The binder covered a largely hydrophobic face of β-strands, bordered by more polar loops, on an IrrE N-terminal-like domain-containing protein from Romboutsia. The first helix of this 65-residue minibinder lay across the strands, and its second helix met one edge.

Target sequence: MPRSASSIRHIVRNLKLEYEGCSLEDIIRDRKIILLYTDDLEVDGAYGKFDIHFGNCVSISKQFIFINSKLDYYKRIYVLAHELGHAILHPDVNTIDQNYKPVIADCKIEMQAEIFASEFLLDDDSTLEYINLGVTNINQAKEQCVPVKYVDLKRKNLVYANFKIAF

Starting binder sequence: MKNKLRILLVRGAMIFYLEENGVDPAKVLEDNDFKDMSDEEIDKYLADLGDKVEKAVEEKKEEQQ

In silico complex, binder last:
Amino acid sequence: MPRSASSIRHIVRNLKLEYEGCSLEDIIRDRKIILLYTDDLEVDGAYGKFDIHFGNCVSISKQFIFINSKLDYYKRIYVLAHELGHAILHPDVNTIDQNYKPVIADCKIEMQAEIFASEFLLDDDSTLEYINLGVTNINQAKEQCVPVKYVDLKRKNLVYANFKIAF
Amino acid sequence: MKNKLRILLVRGAMIFYLEENGVDPAKVLEDNDFKDMSDEEIDKYLADLGDKVEKAVEEKKEEQQ
């Protein structure tokens, strides 16, 4: 089910307060999500919930995040944020199937994970300061080491929240 | 080999299970090269490892009774 940008902003604000000072990996670990790095991944990252059975009686149902181990440091960070977005917003929507192949998620589901990542990686206060100083979206993105699409999303949703409230 | 993701996922679940039950995964799960394994070899490997993991946890629980 799609979530509004306002709802996602609220979720992320609470998450950042709960986990102040924690890395994305720390949050994933604390939420009991299994994080796996591999060079065999055909995409940058993936998320899925899987039921795993082994031995006679062991059954495990867990959330998994897969990250391409070849990603550079900054790309790894925003891909982690995107996949954590799926884990929190859409726990039952897999982007990797039972045959371990990437699945194209609905574009609205993907956009919501992108909004989640933009809100997690970029702060309201610093973004407002960049805006007030006349810094372009591209230059903010370079300074904060994120793709410009995340600055675009952050500024759009921040401006909307400050001037108009929609429910 | 496409089956690396399957092995990784199942081993990850095993690590989680061992840690949840107070068993050091390093003492049960050895780092092995998984290259060039057939589907049948992978099935056997995971079945044998699953039995080992389950037994290790059962032994841990018996020590704590």
């Amino acid at each position: 089910m799609p979530r509004s940008a306002s709802s996602i902003r609220h979720i992320v604000r609470n998450l950042k307060l709960e986990y102040e000072g924690c890395s994305l990996e720390d949050i994933i670990r604390d939420r009991k999500i299994i994080l796996l790095y591999t060079d065999d991944l055909e995409v940058d990252g993936a998320y899925g919930k899987f039921d795993i059975h082994f031995g006679n009686c062991v059954s495990i149902s867990k959330q998994f995040i897969f990250i391409n181990s070849k990603l550079d440091y900054y790309k790894r960070i925003y891909v982690l944020a995107h996949e954590l977005g799926h884990a929190i917003l859409h726990p039952d929507v897999n982007t990797i199937d039972q045959n371990y192949k990437p699945v194209i998620a609905d574009c609205k589901i993907e956009m919501q994970a992108e909004i989640f990542a933009s809100e997690f990686l970029l702060d309201d206060d610093s973004t407002l300061e960049y805006i007030n100083l006349g810094v372009t979206n591209i230059n903010q993105a370079k300074e904060q080491c994120v793709p410009v699409k995340y600055v675009d999303l952050k500024r759009k949703n921040l401006v909307y929240a400050n001037f108009k409230i929609a429910f | 080999m496409k089956n690396k993701l399957r092995i990784l996922l199942v081993r990850g679940a095993m690590i989680f299970y061992l840690e949840e039950n107070g068993v050091d995964p390093a003492k049960v799960l050895e780092d092995n090269d998984f290259k060039d394994m057939s589907d049948e070899e992978i099935d056997k490997y995971l079945a044998d490892l699953g039995d080992k993991v389950e037994k290790a946890v059962e032994e841990k629980k018996e020590e704590q009774q």

Binding was never measured, and all structures and outcomes here came from computational prediction. Each candidate carried mutations in the binder and was built from, and compared with, the running best, initially the starting design.

## Candidate 1: L8E and L9F

Together, L8E and L9F in the first helix were predicted to be deleterious. Glu8 traded leucine's packing against target Leu36 and Thr38 for a hydrogen bond to Thr38, while Phe9 met the same aromatic-rich patch as Leu9. Lost hydrophobic contact or crowding by the ring may have been responsible.

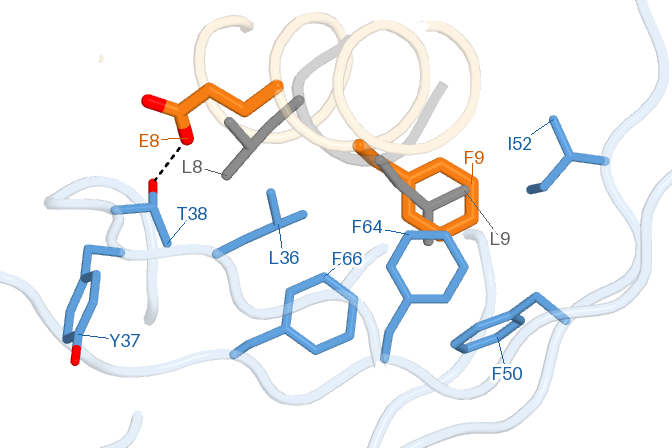
L8E and L9F, with old side chains gray, new ones orange and target residues blue, including Leu36, Thr38, Phe64 and Phe66. Here and below, any dashes link polar atoms that lie close in one sampled model; only those that persist from model to model count as bonds in the text.

## Candidate 2: L5I and L9V

L5I with L9V gave a predicted gain and became the running best. Position 5 kept target Tyr100 and exchanged Thr38 for Asp40 and Phe66. The smaller Val9 let go of target Phe50 but retained Ile52, Phe64, Phe66 and Tyr100. These β-branched side chains may have fitted the hydrophobic face more comfortably, though neither was tested alone.

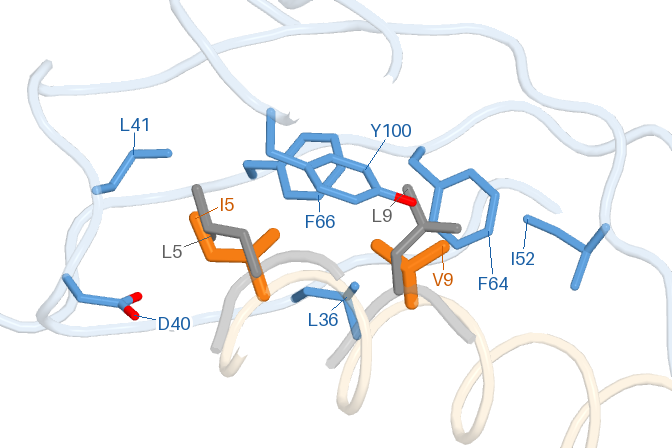
L5I and L9V beside target Asp40, Ile52, Phe64, Phe66 and Tyr100.

## Candidate 3: R6Y and A13G

R6Y and A13G were expected to leave affinity unchanged. Tyr6 lay against target Tyr100, as arginine had. Gly13 lacked the methyl group that had met target Ile52, and binder Val10 also lost Ile52, with no evident net cost.

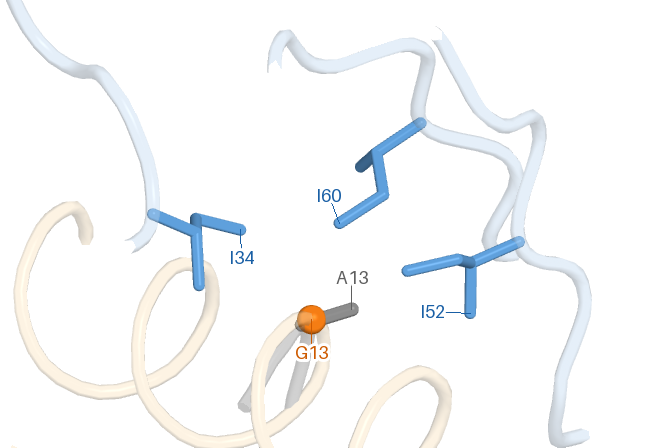
A13G near target Ile34, Ile52 and Ile60.

## Candidate 4: K4Y and L8M

The prediction for K4Y with L8M was neutral. Tyr4 gave up lysine's salt bridge to target Asp39, while Met8 settled against target Leu36 and Thr38, which Leu8 only grazed in the running best.

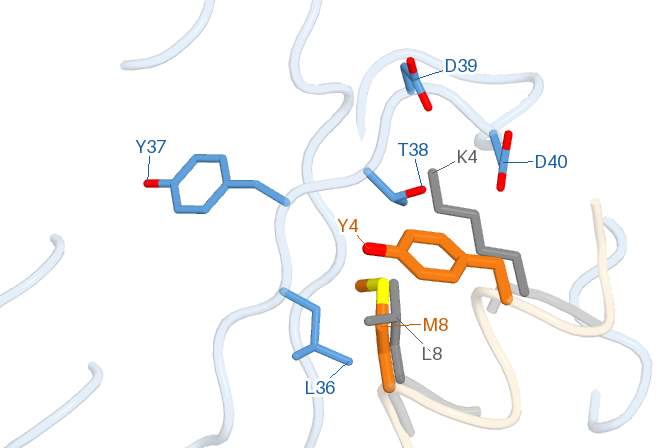
K4Y and L8M along target Leu36 through Asp40.

## Candidate 5: Y17I and D51Y

Y17I and D51Y produced a large predicted loss. In the first helix, the shorter Ile17 kept target Phe54 and Ile60 but no longer reached Val58. In the second, Tyr51 found no stable partner, and binder Val53 and Glu54 lost their packing against target Phe54 and Gly55, respectively. Either mutation could have unsettled this edge.

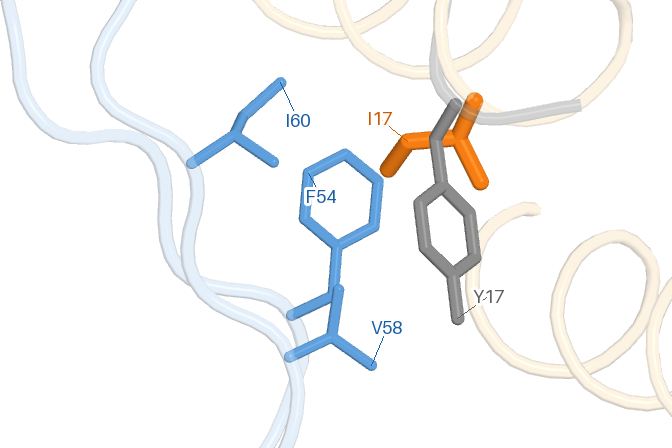
Y17I beside target Phe54, Val58 and Ile60.

## Candidate 6: K55Q

K55Q was predicted to be neutral. Neither lysine nor glutamine at this second-helix position made lasting contact with the target.

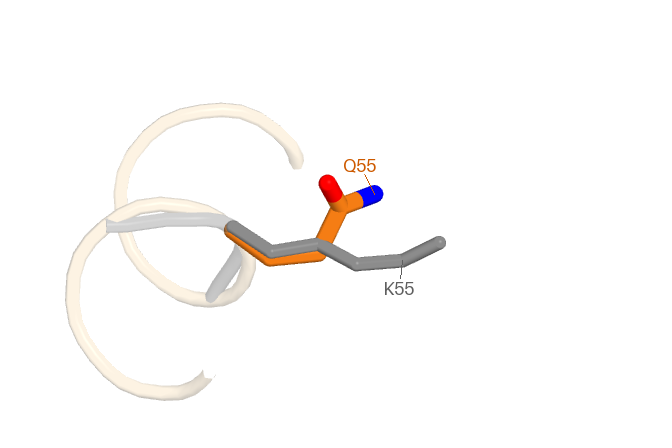
K55Q, with no target residue near enough to draw.

## Candidate 7: I5V and V9F

I5V with V9F was expected to reduce affinity sharply. One carbon shorter, Val5 lost target Asp40 and Phe66 and held only Tyr100. Phe9 added target Phe50, but binder Tyr17 lost target Ile60, as in candidate 1. That recurrence suggested that a rigid ring at position 9 disturbed packing farther along the helix.

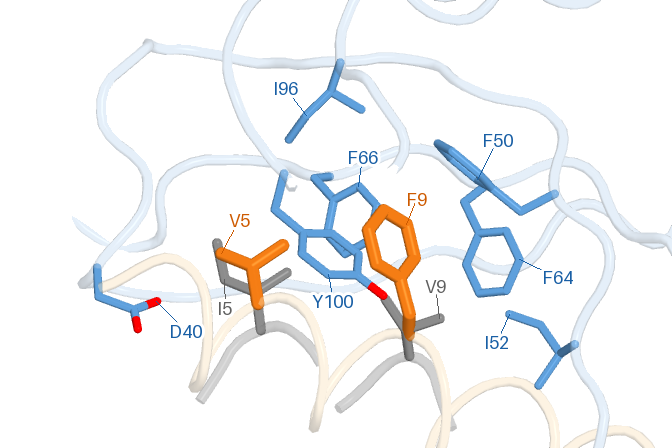
I5V and V9F among target Asp40, Phe50, Phe66 and Tyr100.

## Candidate 8: R6Y and G50V

A predicted loss followed R6Y and G50V. Tyr6 retained target Tyr100. Val50 pressed against target Phe54, which glycine had only brushed, while binder Val53 lost that ring. Since R6Y had appeared in a neutral pair, added bulk in the second helix seemed the likelier cause.

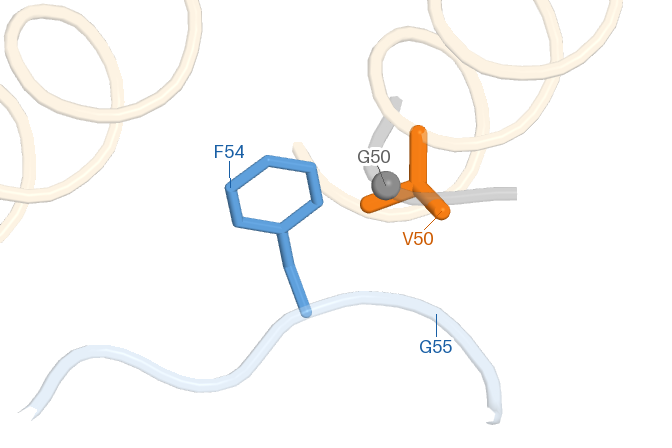
G50V next to target Phe54 and Gly55.

## Candidate 9: M1L and V9M

M1L and V9M brought no predicted change. At the binder's N-terminus, Leu1 rested against target Asp40. Met9 exchanged target Ile52 for Leu36 and Phe50, suggesting that this patch could accommodate a longer side chain if it was flexible.

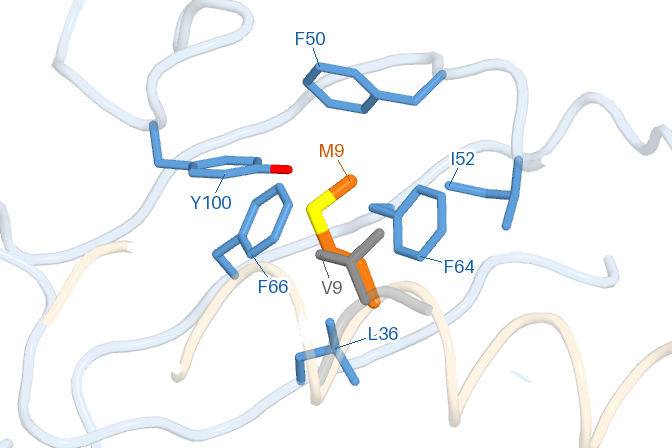
V9M among target Leu36, Phe50, Ile52, Phe64 and Phe66.

## Candidate 10: K4Y

On its own, K4Y was predicted to be neutral. Tyrosine stayed against target Asp40 without the salt bridge to Asp39, so that charge pair appeared dispensable.

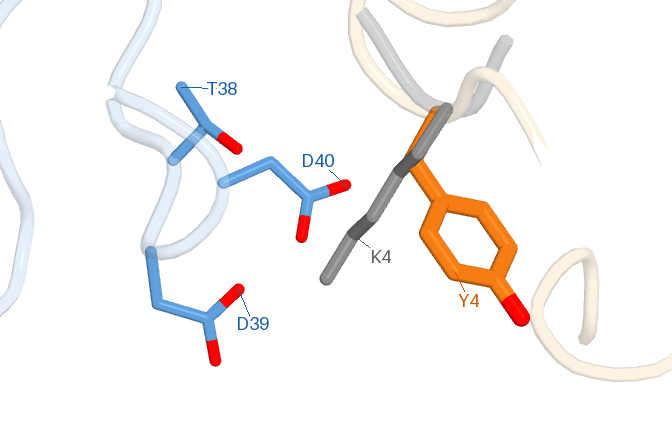
K4Y beside target Thr38, Asp39 and Asp40.

## Candidate 11: R6K

R6K left predicted affinity about the same. Lysine preserved arginine's positive charge and long aliphatic stem, and likewise leaned on target Tyr100.

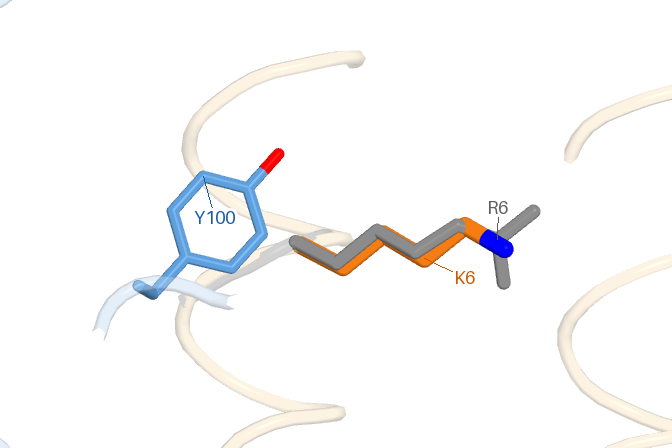
R6K against target Tyr100.

## Candidate 12: L8R and E20Q

L8R with E20Q yielded neither a predicted gain nor a loss. Arg8 packed against target Thr38 and hydrogen-bonded to it, whereas Gln20 lost glutamate's salt bridge to target Lys32. The changes may have cancelled, or both may have mattered little.

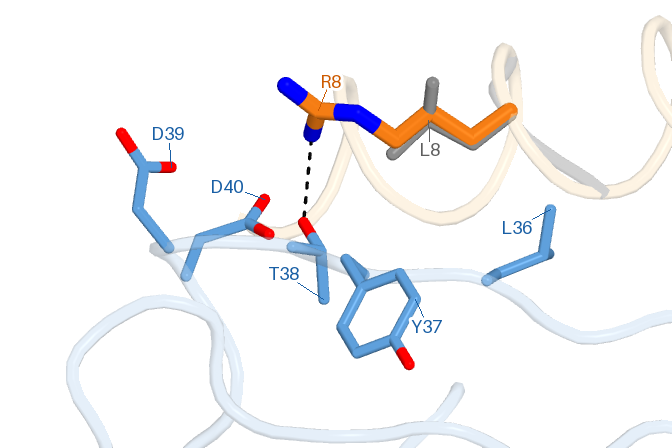
L8R near target Leu36 through Asp40.

## Candidate 13: G12A and A13S

G12A and A13S, midway along the first helix, were predicted to be neutral. The new methyl of Ala12 reached target Ile34, and Ser13 kept target Ile52. Packing lost by binder Val10, Phe16 and Tyr17 may have offset the addition.

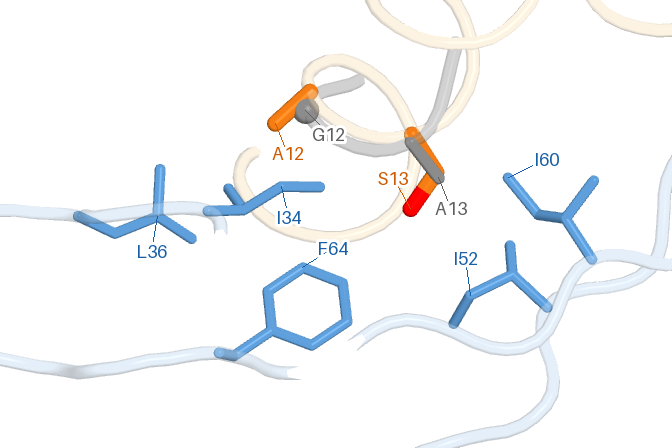
G12A and A13S near target Ile34, Ile52 and Ile60.

## Candidate 14: F16H and G50L

Combining F16H and G50L was expected to reduce affinity. His16 kept target Lys32 but swapped Lys62 for Ile34. Leu50 met target Phe54, while binder Val9 and Val10 lost target Ile52. As in candidate 8, filling the space beside Phe54 may have displaced other packing, though histidine could also have contributed.

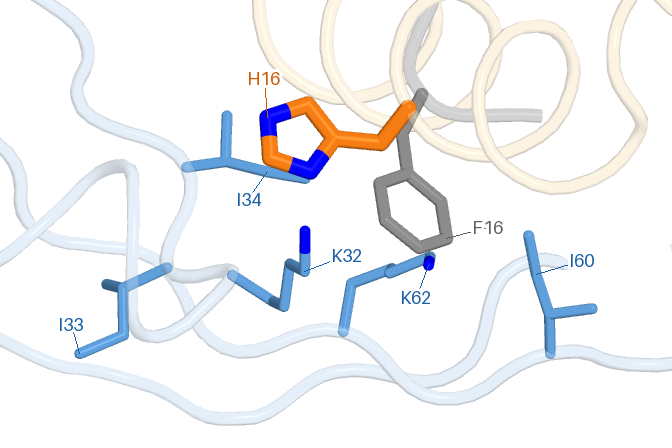
F16H beside target Lys32, Ile34 and Lys62.

## Candidate 15: K2N

K2N was predicted to be beneficial and joined L5I and L9V in the running best. In the N-terminal loop, Lys2 had lacked a stable partner. Asn2 formed a backbone-to-backbone hydrogen bond with target Asn99 and lay against Tyr100. Binder Met1 also reached both residues, and binder Lys4 gained a salt bridge to target Asp40. Asparagine may have favored a loop conformation that brought the main chains together.

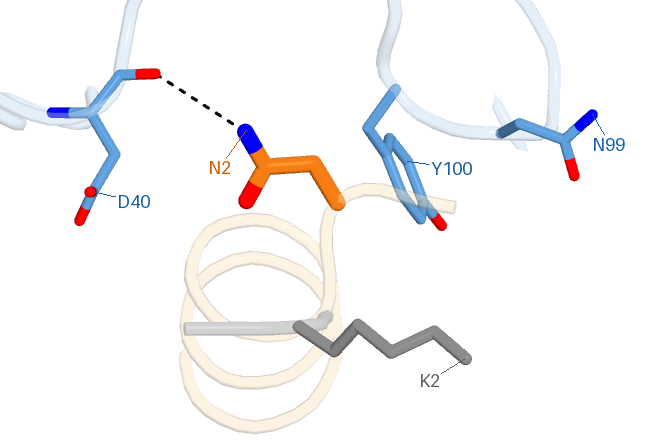
K2N near target Asp40, Asn99 and Tyr100, with the old binder overlaid on the new pose.

## Candidate 16: K4Y and K27D

Adding K4Y and K27D was expected to have little effect on affinity. Tyr4 kept packing against target Asp40 but lost the salt bridge, and binder Asn2 gained a hydrogen bond to that aspartate. Loop position 27 had no persistent target contact before or after.

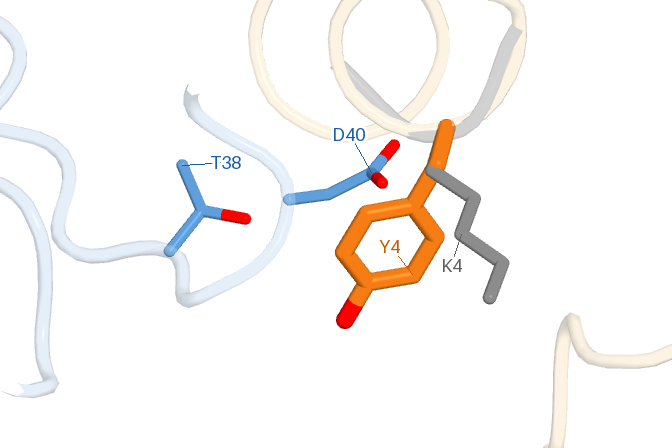
K4Y next to target Thr38 and Asp40.

## Candidate 17: R6Y and D51F

R6Y with D51F was predicted to be strongly deleterious. Tyr6 kept target Tyr100. Whereas Asp51 had only skimmed target Gly55, Phe51 engaged target Ile52 and Phe54. The binder shifted, and its Met1 and Asn2 lost their hold on target Asn99. The new ring at position 51 may have drawn it into a poorer pose, although D51F was not tested alone.

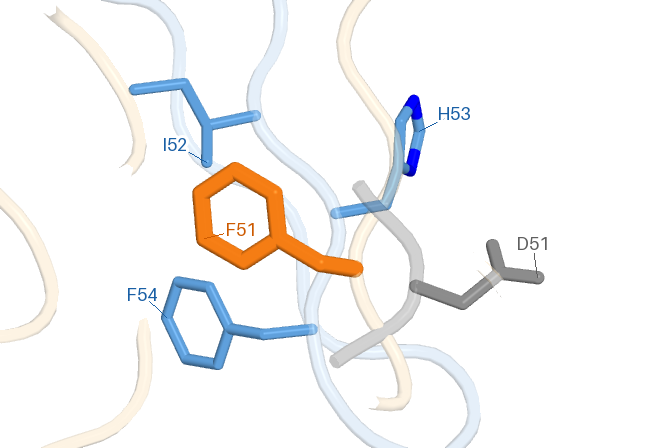
D51F near target Ile52, His53 and Phe54, with the old binder overlaid on the new pose.

## The overall best design

Candidate 15, carrying K2N, L5I and L9V, finished best, with a large predicted gain over the start.

Final binder sequence: MNNKIRILVVRGAMIFYLEENGVDPAKVLEDNDFKDMSDEEIDKYLADLGDKVEKAVEEKKEEQQ

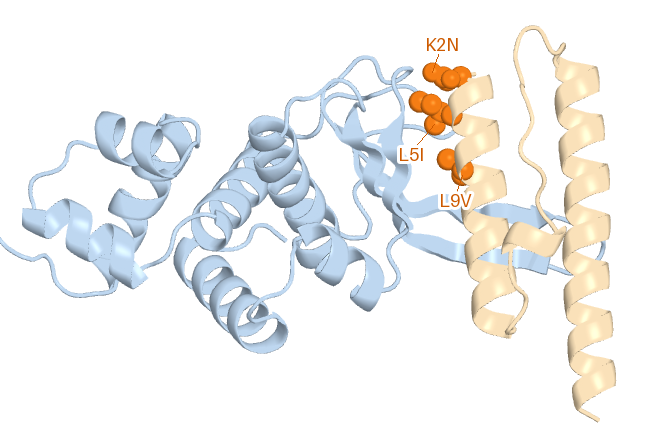
The final complex, with the target pale blue, the binder pale orange and the side chains changed by K2N, L5I and L9V as orange spheres.

## What this target wants

The predictions favored aliphatic side chains at the center of the interface: binder Ile5 against target Phe66 and Tyr100, and binder Val9 among target Ile52, Phe64, Phe66 and Tyr100. Methionine was tolerated at position 9. They also favored asparagine at position 2, which brought the binder's N-terminus onto target Asn99 and Tyr100.

Farther along, the best design kept its aromatic Phe16 against target Lys32 and Lys62, and its Tyr17 across target Phe54, Val58 and Ile60. Hydrophobic binder Met14 and Val53 also covered Phe54, while binder Glu54 hydrogen-bonded to the target backbone at Asn56 and Cys57. Binder positions 4, 6, 8 and 55 accepted some substitutions without predicted benefit, as did 12 and 13, where only small residues were tried.

The predictions disfavored candidates with phenylalanine at binder position 9, valine or leucine replacing Gly50, or an aromatic replacing Asp51. Each pattern recurred, but always alongside another mutation, so the partners L8E, I5V, F16H and Y17I also remained suspect. Added hydrophobic bulk often made a new contact while others were lost, and the predictions favored modest side chains that kept both helices seated.